The target is a pyridoxamine 5'-phosphate oxidase-related FMN-binding protein from Actinomycetes.

Target sequence: MSALPKELRDLIESGPIAHLSTTNANGSPQVSAIWIGLDGDDVVSGHLGWRTKLRNIERDPRVVLSFDAPRRPGVFLAEHAVLRCHATLEHTGRAWDLLDRLAKVYLGPEQTFPAPRAEGWIARYRVDRVGGVGPWTA

Starting nanobody, numbered sequentially along the chain: QVQLVESGGGLVQAGGSLRLSCAASGFTSLIMLMAWFRRAPGKEREFVAAILVVPEISFYTDSVKGRFTISRDHAKNTVSLQMNSLRPEDTAVYYCATILLGSGRYYWGQGTRVTVSA

Predicted complex (target, then binder):
Amino acid sequence: MSALPKELRDLIESGPIAHLSTTNANGSPQVSAIWIGLDGDDVVSGHLGWRTKLRNIERDPRVVLSFDAPRRPGVFLAEHAVLRCHATLEHTGRAWDLLDRLAKVYLGPEQTFPAPRAEGWIARYRVDRVGGVGPWTA
Amino acid sequence: QVQLVESGGGLVQAGGSLRLSCAASGFTSLIMLMAWFRRAPGKEREFVAAILVVPEISFYTDSVKGRFTISRDHAKNTVSLQMNSLRPEDTAVYYCATILLGSGRYYWGQGTRVTVSA
């Protein structure tokens, strides 16, 4: 599948607060804030609890991720990404290791994920379309 | 300047309860994590509980699970630690702590003393 643009990869790895949109059983939207990272060309997130967003993904894997780029001096357009994805779930102890890796980005390079080690889920997002405002939409 | 002010410490008998509060102010960026740590006499500071703001999840060290509850008051920028079924080994100075977006480090309060008598 096609590689993600470099600028989008850089943004994803910069630790943006991402909003994950899933579909509830009754068809209404559900949105929550998450941490994201990359594994190859897939976006990934880790979860230690079985929550509504995961039940929604299990039922309907069509999801959207949205996140802002940081404001920079001299850049006046509000850059952001909107990713239309298909998600898959894996129940694994490696979810904690993913969260610990992301803690280095979101909390700081010398930090560890604060929760005790436990099994959890990795959500893997295959990116089908890239939108928003920024160089990744060219 | 970031300021964290703890309150609610005191002397309590074993089996009793206390509620600690931490008021946070002076932030120049987003709060990523609010936490409680404690330092018992002669020991190193240890993790007790935390709320990660994104995603919003609470965590506890094993020795306090089921007895302590961390919570956040969104309206007042405060975090609380409800401590039930207290034991003498819970005796410590309790510190509120936070990590801000981009800071890479903890900011600490001055601590509040909790003493649990047998």
């Amino acid at each position: 599948m096609s590689a993600l643009p470099k600028e989008l990869r850089d943004l994803i790895e910069s630790g943006p607060i991402a909003h994950l949109s899933t579909t509830n059983a009754n068809g209404s939207p559900q949105v929550s804030a998450i941490w994201i990272g990359l594994d190859g060309d897939d976006v990934v997130s880790g979860h230690l609890g079985w929550r509504t967003k995961l039940r929604n993904i299990e039922r309907d894997p069509r999801v959207v991720l949205s996140f802002d780029a940081p404001r920079r001096p001299g850049v006046f357009l509000a850059e952001h990404a909107v990713l239309r994805c298909h998600a898959t779930l894996e129940h694994t102890g490696r979810a904690w290791d993913l969260l610990d890796r992301l803690a280095k980005v979101y909390l700081g390079p010398e930090q560890t994920f604060p929760a005790p080690r436990a099994e959890g889920w990795i959500a893997r997002y295959r990116v089908d379309r890239v939108g928003g405002v920024g160089p990744w939409t060219a | 300047q970031v300021q964290l002010v703890e309150s609610g410490g005191g002397l309590v008998q074993a089996g009793g309860s206390l509620r600690l509060s931490c008021a946070a102010s002076g932030f120049t960026s987003l709060i990523m994590l609010m936490a409680w740590f404690r330092r018992a006499p002669g020991k190193e500071r240890e993790f007790v509980a935390a709320i990660l703001v994104v995603p919003e999840i609470s965590f506890y060290t094993d020795s306090v699970k089921g007895r302590f509850t961390i919570s956040r008051d969104h309206a007042k920028n405060t975090v609380s630690l409800q401590m039930n079924s207290l034991r003498p080994e819970d005796t410590a100075v309790y510190y509120c702590a936070t990590i801000l977006l981009g800071s890479g480090r903890y900011y600490w309060g001055q601590g509040t003393r909790v003493t649990v008598s047998a």

Structures and outcomes here are all computed, with a model's score rather than an experiment deciding each comparison.

## Arginine 105 to leucine

Binder Arg105, in CDR3, only grazes target Leu107 and Gln111. With leucine there, the variant is inferior by the score, so the starting design remains the current lead. Leu105 brushes target Glu110 and Gln111, while binder Pro55 picks up target Ile34. These contacts don't explain the loss.

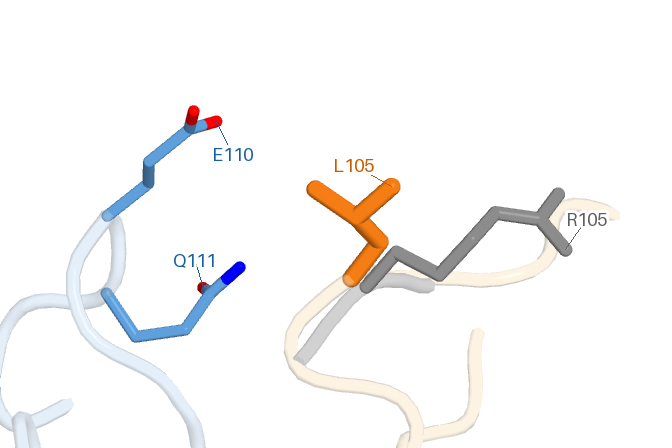
Arginine 105 to leucine, with the old side chain gray, the new one orange, and target Glu110 and Gln111 blue. Each close-up shows one of several predicted models, with close polar atoms joined by dashes; the description keeps to bonds found in a majority of the models.

## Glycine 104 to serine

In CDR3, the backbone of Gly104 hydrogen-bonds to target Gln111. Serine comes out far behind in the prediction. The model cannot place it reliably, which suggests that even a small polar side chain disturbs this part of the loop.

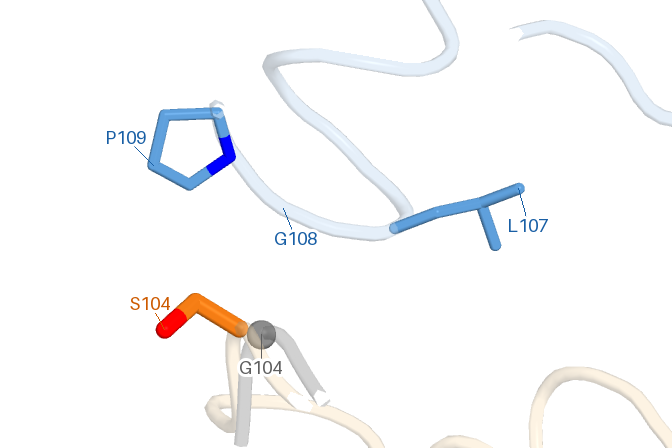
Glycine 104 to serine, beside target Leu107, Gly108 and Pro109.

## Glycine 104 to alanine

Alanine adds just a methyl group to the glycine that bonds to target Gln111. The result is a poorer predicted binder, with an uncertain pose. Glycine can adopt backbone angles that are costly for other residues, and the loop may rely on that freedom.

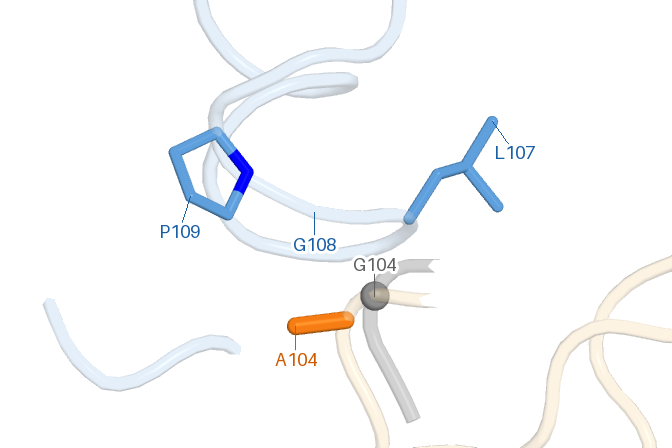
Glycine 104 to alanine, near target Leu107, Gly108 and Pro109.

## Glutamate 56 to aspartate

This CDR2 mutation shortens an acidic side chain that lightly contacts target Arg51. The variant is about level by the score and is not kept. Asp56 has no consistent target partner, so the original contact probably contributes little.

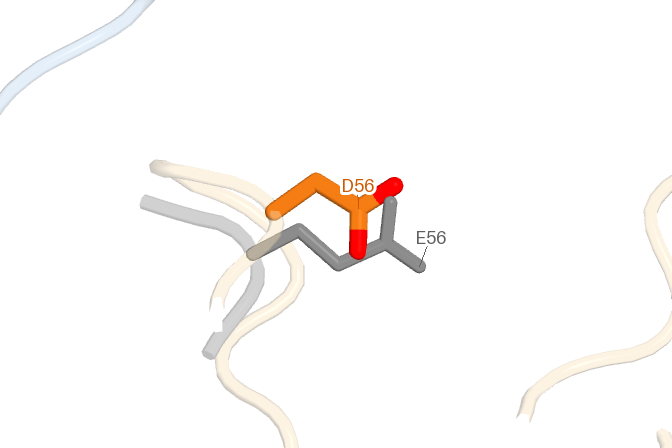
Glutamate 56 to aspartate, with no target residue close enough to draw.

## Isoleucine 99 to histidine

Ile99 in CDR3 rests against target Leu107 and Gln111. The histidine variant is far inferior by the score, and its placement is unreliable. A flat, polar ring is probably a poor substitute for branched hydrocarbon against the target's leucine.

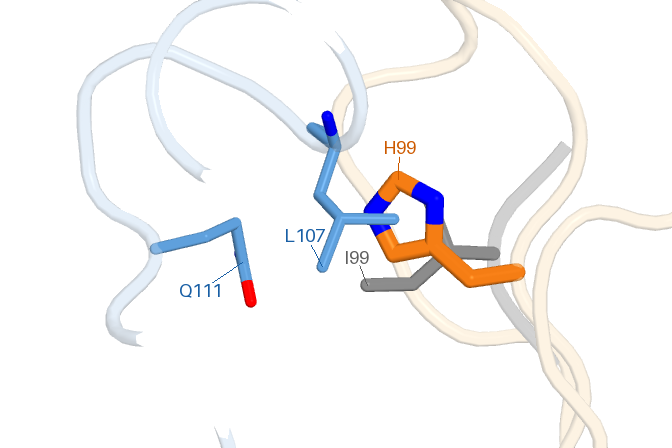
Isoleucine 99 to histidine, with target Leu107 and Gln111.

## Glycine 104 to valine

Valine puts a branched side chain on the CDR3 residue whose backbone bonds to target Gln111. It makes a much poorer predicted binder, without a dependable pose. Branching so close to the backbone may restrict the loop or crowd the target.

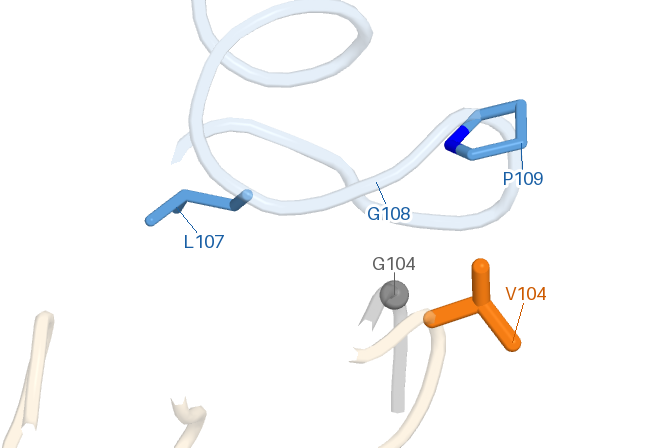
Glycine 104 to valine, alongside target Leu107, Gly108 and Pro109.

## Leucine 33 to threonine

Leu33 in CDR1 makes only glancing contact with target Pro114. Threonine comes out far behind in the prediction, and its position is uncertain. So light a contact hardly explains this; the leucine may instead help support the binder's own loops.

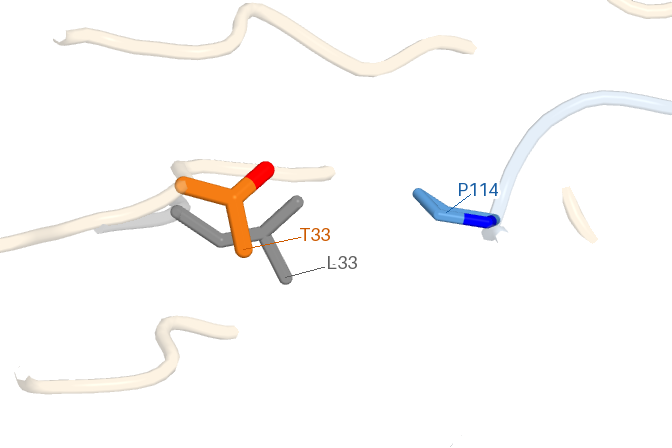
Leucine 33 to threonine, near target Pro114.

## Tyrosine 106 to tryptophan

The binder's Tyr106, in CDR3, lies against target Gln111. Tryptophan is inferior by the score. No trustworthy pose emerges, perhaps because the larger ring system does not fit where tyrosine sits.

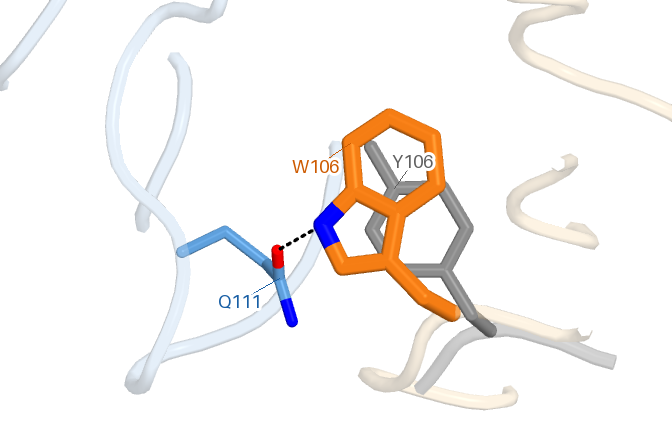
Binder tyrosine 106 to tryptophan, beside target Gln111.

## Proline 55 to threonine

Pro55 in CDR2 skims target Ala33 and Trp35. The threonine variant comes out ahead in the prediction and becomes the current lead. Thr55 packs against the target strand at Ala33 and Ile34. Binder framework residue Phe47 gains target Ala115 and Pro116, and binder Phe59 gains target Leu48. Meanwhile, binder Val54 loses its packing on target Ala33 and its backbone hydrogen bond to target Trp35. Removing proline's rigid ring may let the binder settle differently, trading that bond for broader nonpolar contact.

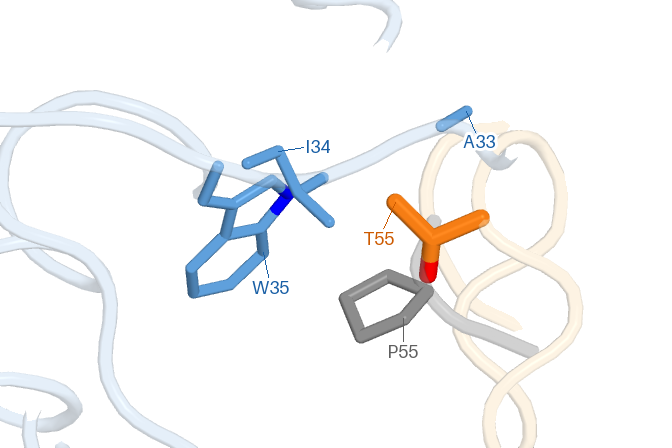
Proline 55 to threonine, with target Ala33, Ile34 and Trp35.

## Leucine 33 to isoleucine

In the current lead, CDR1's Leu33 sits against target Leu107. Isoleucine roughly ties in the prediction and is not carried forward. Ile33 keeps that contact, and binder Met32 gains packing against target Tyr106. Since threonine is also branched near the backbone, its earlier loss more likely reflects polarity or smaller size.

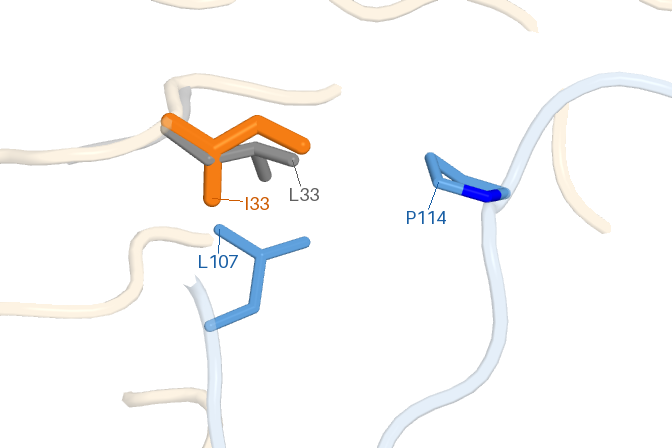
Leucine 33 to isoleucine, with target Leu107 and Pro114.

## Isoleucine 57 to valine

Ile57 in CDR2 now only brushes target Arg51, and valine trims it by one carbon. This variant is superior by the score and takes over as the current lead, retaining Thr55. Val57 touches the same arginine just as lightly, so the contacts leave the gain unexplained.

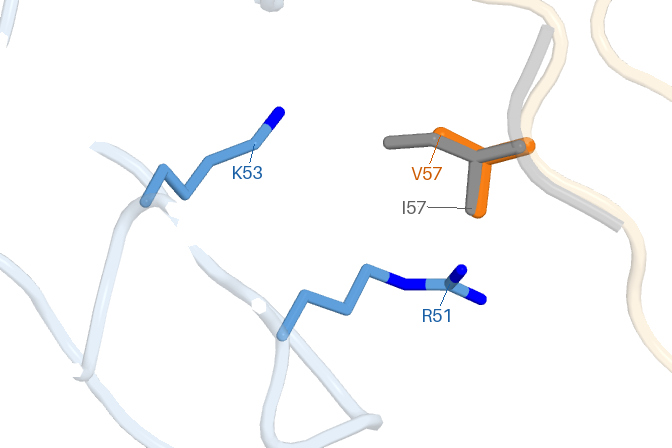
Isoleucine 57 to valine, near target Arg51 and Lys53.

## Arginine 105 to tryptophan

CDR3's Arg105 has only marginal contact with target Gln111. Tryptophan gives a much poorer predicted binder. Despite its bulk, Trp105 also merely grazes that glutamine. Together with the leucine result, this hints that the position prefers a charged or polar residue, though the contacts don't show why.

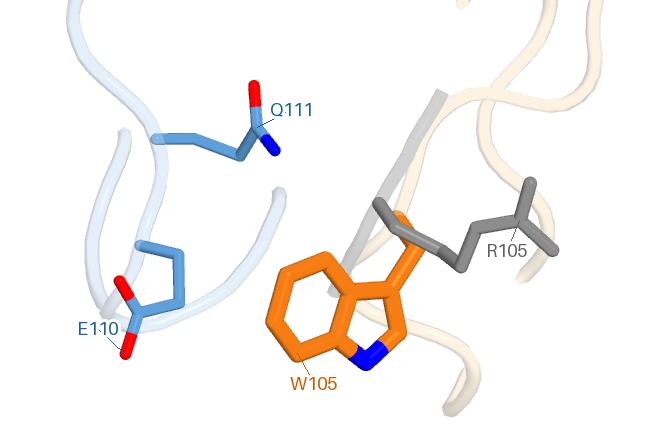
Arginine 105 to tryptophan, beside target Glu110 and Gln111.

## Glycine 104 to asparagine

This mutation adds an amide side chain where the CDR3 backbone bonds to target Gln111. It comes out behind the current lead in the prediction. Asn104 keeps the hydrogen bond and adds packing against target Gly108 and Pro109. Asparagine tolerates glycine-like backbone angles better than most residues, so it may preserve the pose at a cost the new contacts don't repay.

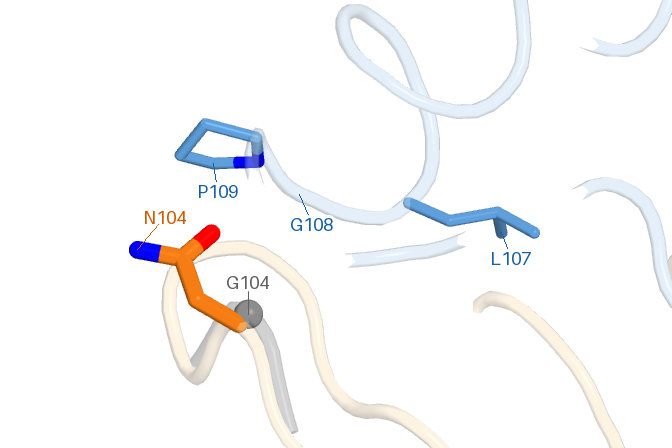
Glycine 104 to asparagine, with target Leu107, Gly108 and Pro109.

## Glycine 104 to aspartate

Aspartate brings a negative charge to the same backbone link with target Gln111. The variant is far inferior by the score and lacks a reliable pose. Repulsion from nearby target Glu110 could add to the cost of losing glycine.

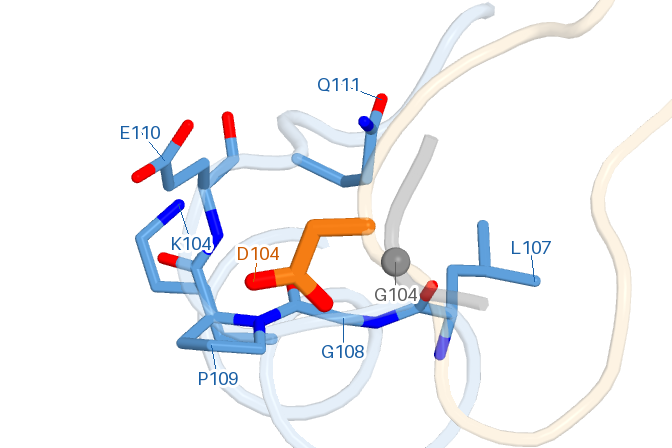
Glycine 104 to aspartate, overlaid on the earlier design's pose, with target residues including Leu107, Glu110 and Gln111.

## Glycine 104 to leucine

Here a large nonpolar residue replaces the glycine bonded to target Gln111. In the prediction, leucine falls far behind, and its contacts cannot be assigned with confidence. With polar and nonpolar replacements both losing, space or backbone geometry is the likelier constraint.

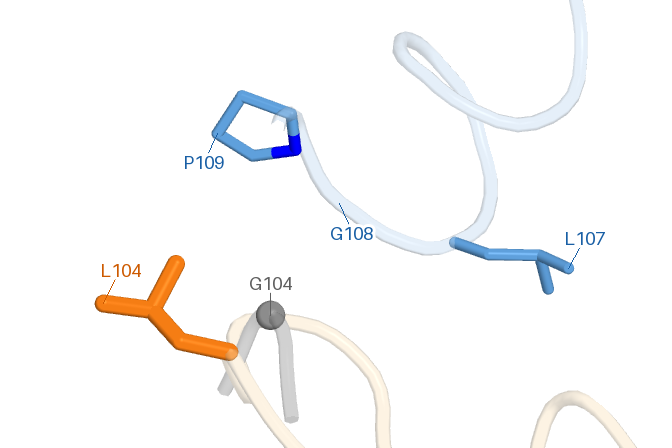
Glycine 104 to leucine, near target Leu107, Gly108 and Pro109.

## Tyrosine 106 to phenylalanine

Phenylalanine removes only the hydroxyl from binder Tyr106, which leans on target Gln111. The variant is a poorer predicted binder. Phe106 scarcely reaches the glutamine, suggesting that the hydroxyl helps seat the ring against this polar partner.

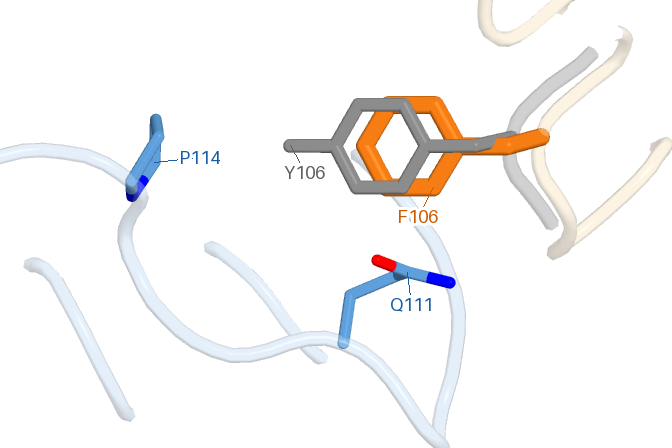
Binder tyrosine 106 to phenylalanine, with target Gln111 and Pro114.

## Threonine 55 to leucine

Thr55 in CDR2 contacts target Ala33 and Ile34. Leucine makes a better predicted binder, which becomes the current lead. Leu55 keeps both contacts and adds target Trp35, probably because its longer hydrocarbon side chain covers more of this hydrophobic patch.

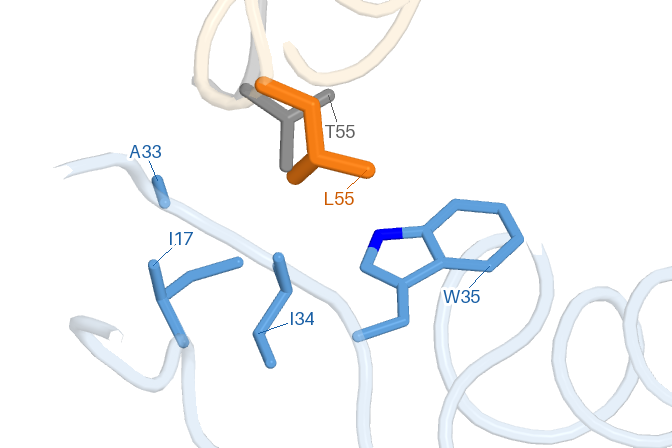
Threonine 55 to leucine, with target Ile17, Ala33, Ile34 and Trp35.

## The resulting design

The best design overall carries proline 55 to leucine and isoleucine 57 to valine. It is far superior to the start by the score, and its interface is modelled with confidence.

Final sequence: QVQLVESGGGLVQAGGSLRLSCAASGFTSLIMLMAWFRRAPGKEREFVAAILVVLEVSFYTDSVKGRFTISRDHAKNTVSLQMNSLRPEDTAVYYCATILLGSGRYYWGQGTRVTVSA

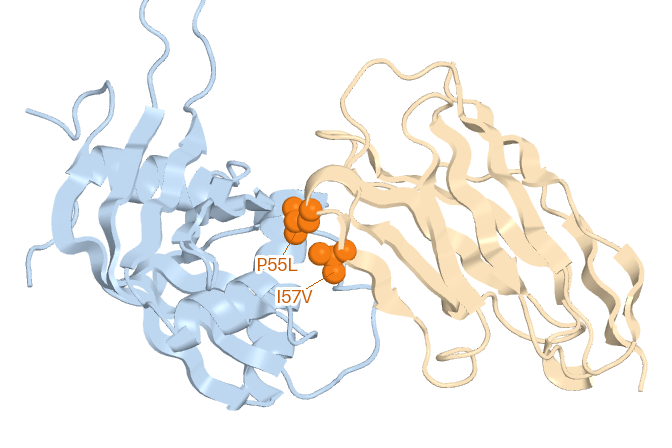
The final complex, with the target pale blue, the binder pale orange and the side chains that differ from the start as orange spheres.

## What this target wants

The predictions favor a largely hydrophobic binding face. In CDR2, they prefer leucine at 55 against target Ala33, Ile34 and Trp35, and valine over isoleucine at 57. They also favor aliphatic residues at binder positions 33 and 99, both against target Leu107.

Other contacts come from binder positions that are not varied here. Met32 meets target Tyr106, Leu52 meets target Trp35 and Phe113, and Val54 meets target Ile17. Aromatic Phe47 and Phe59 together cover the target loop from Phe113 to Pro116.

Around target Gln111, the predictions favor keeping the binder's Gly104 with its backbone hydrogen bond, along with Arg105 and Tyr106. They argue against adding a side chain at 104, putting polar residues at 33 or 99, making 105 hydrophobic, or swapping the tyrosine at 106 for phenylalanine or tryptophan.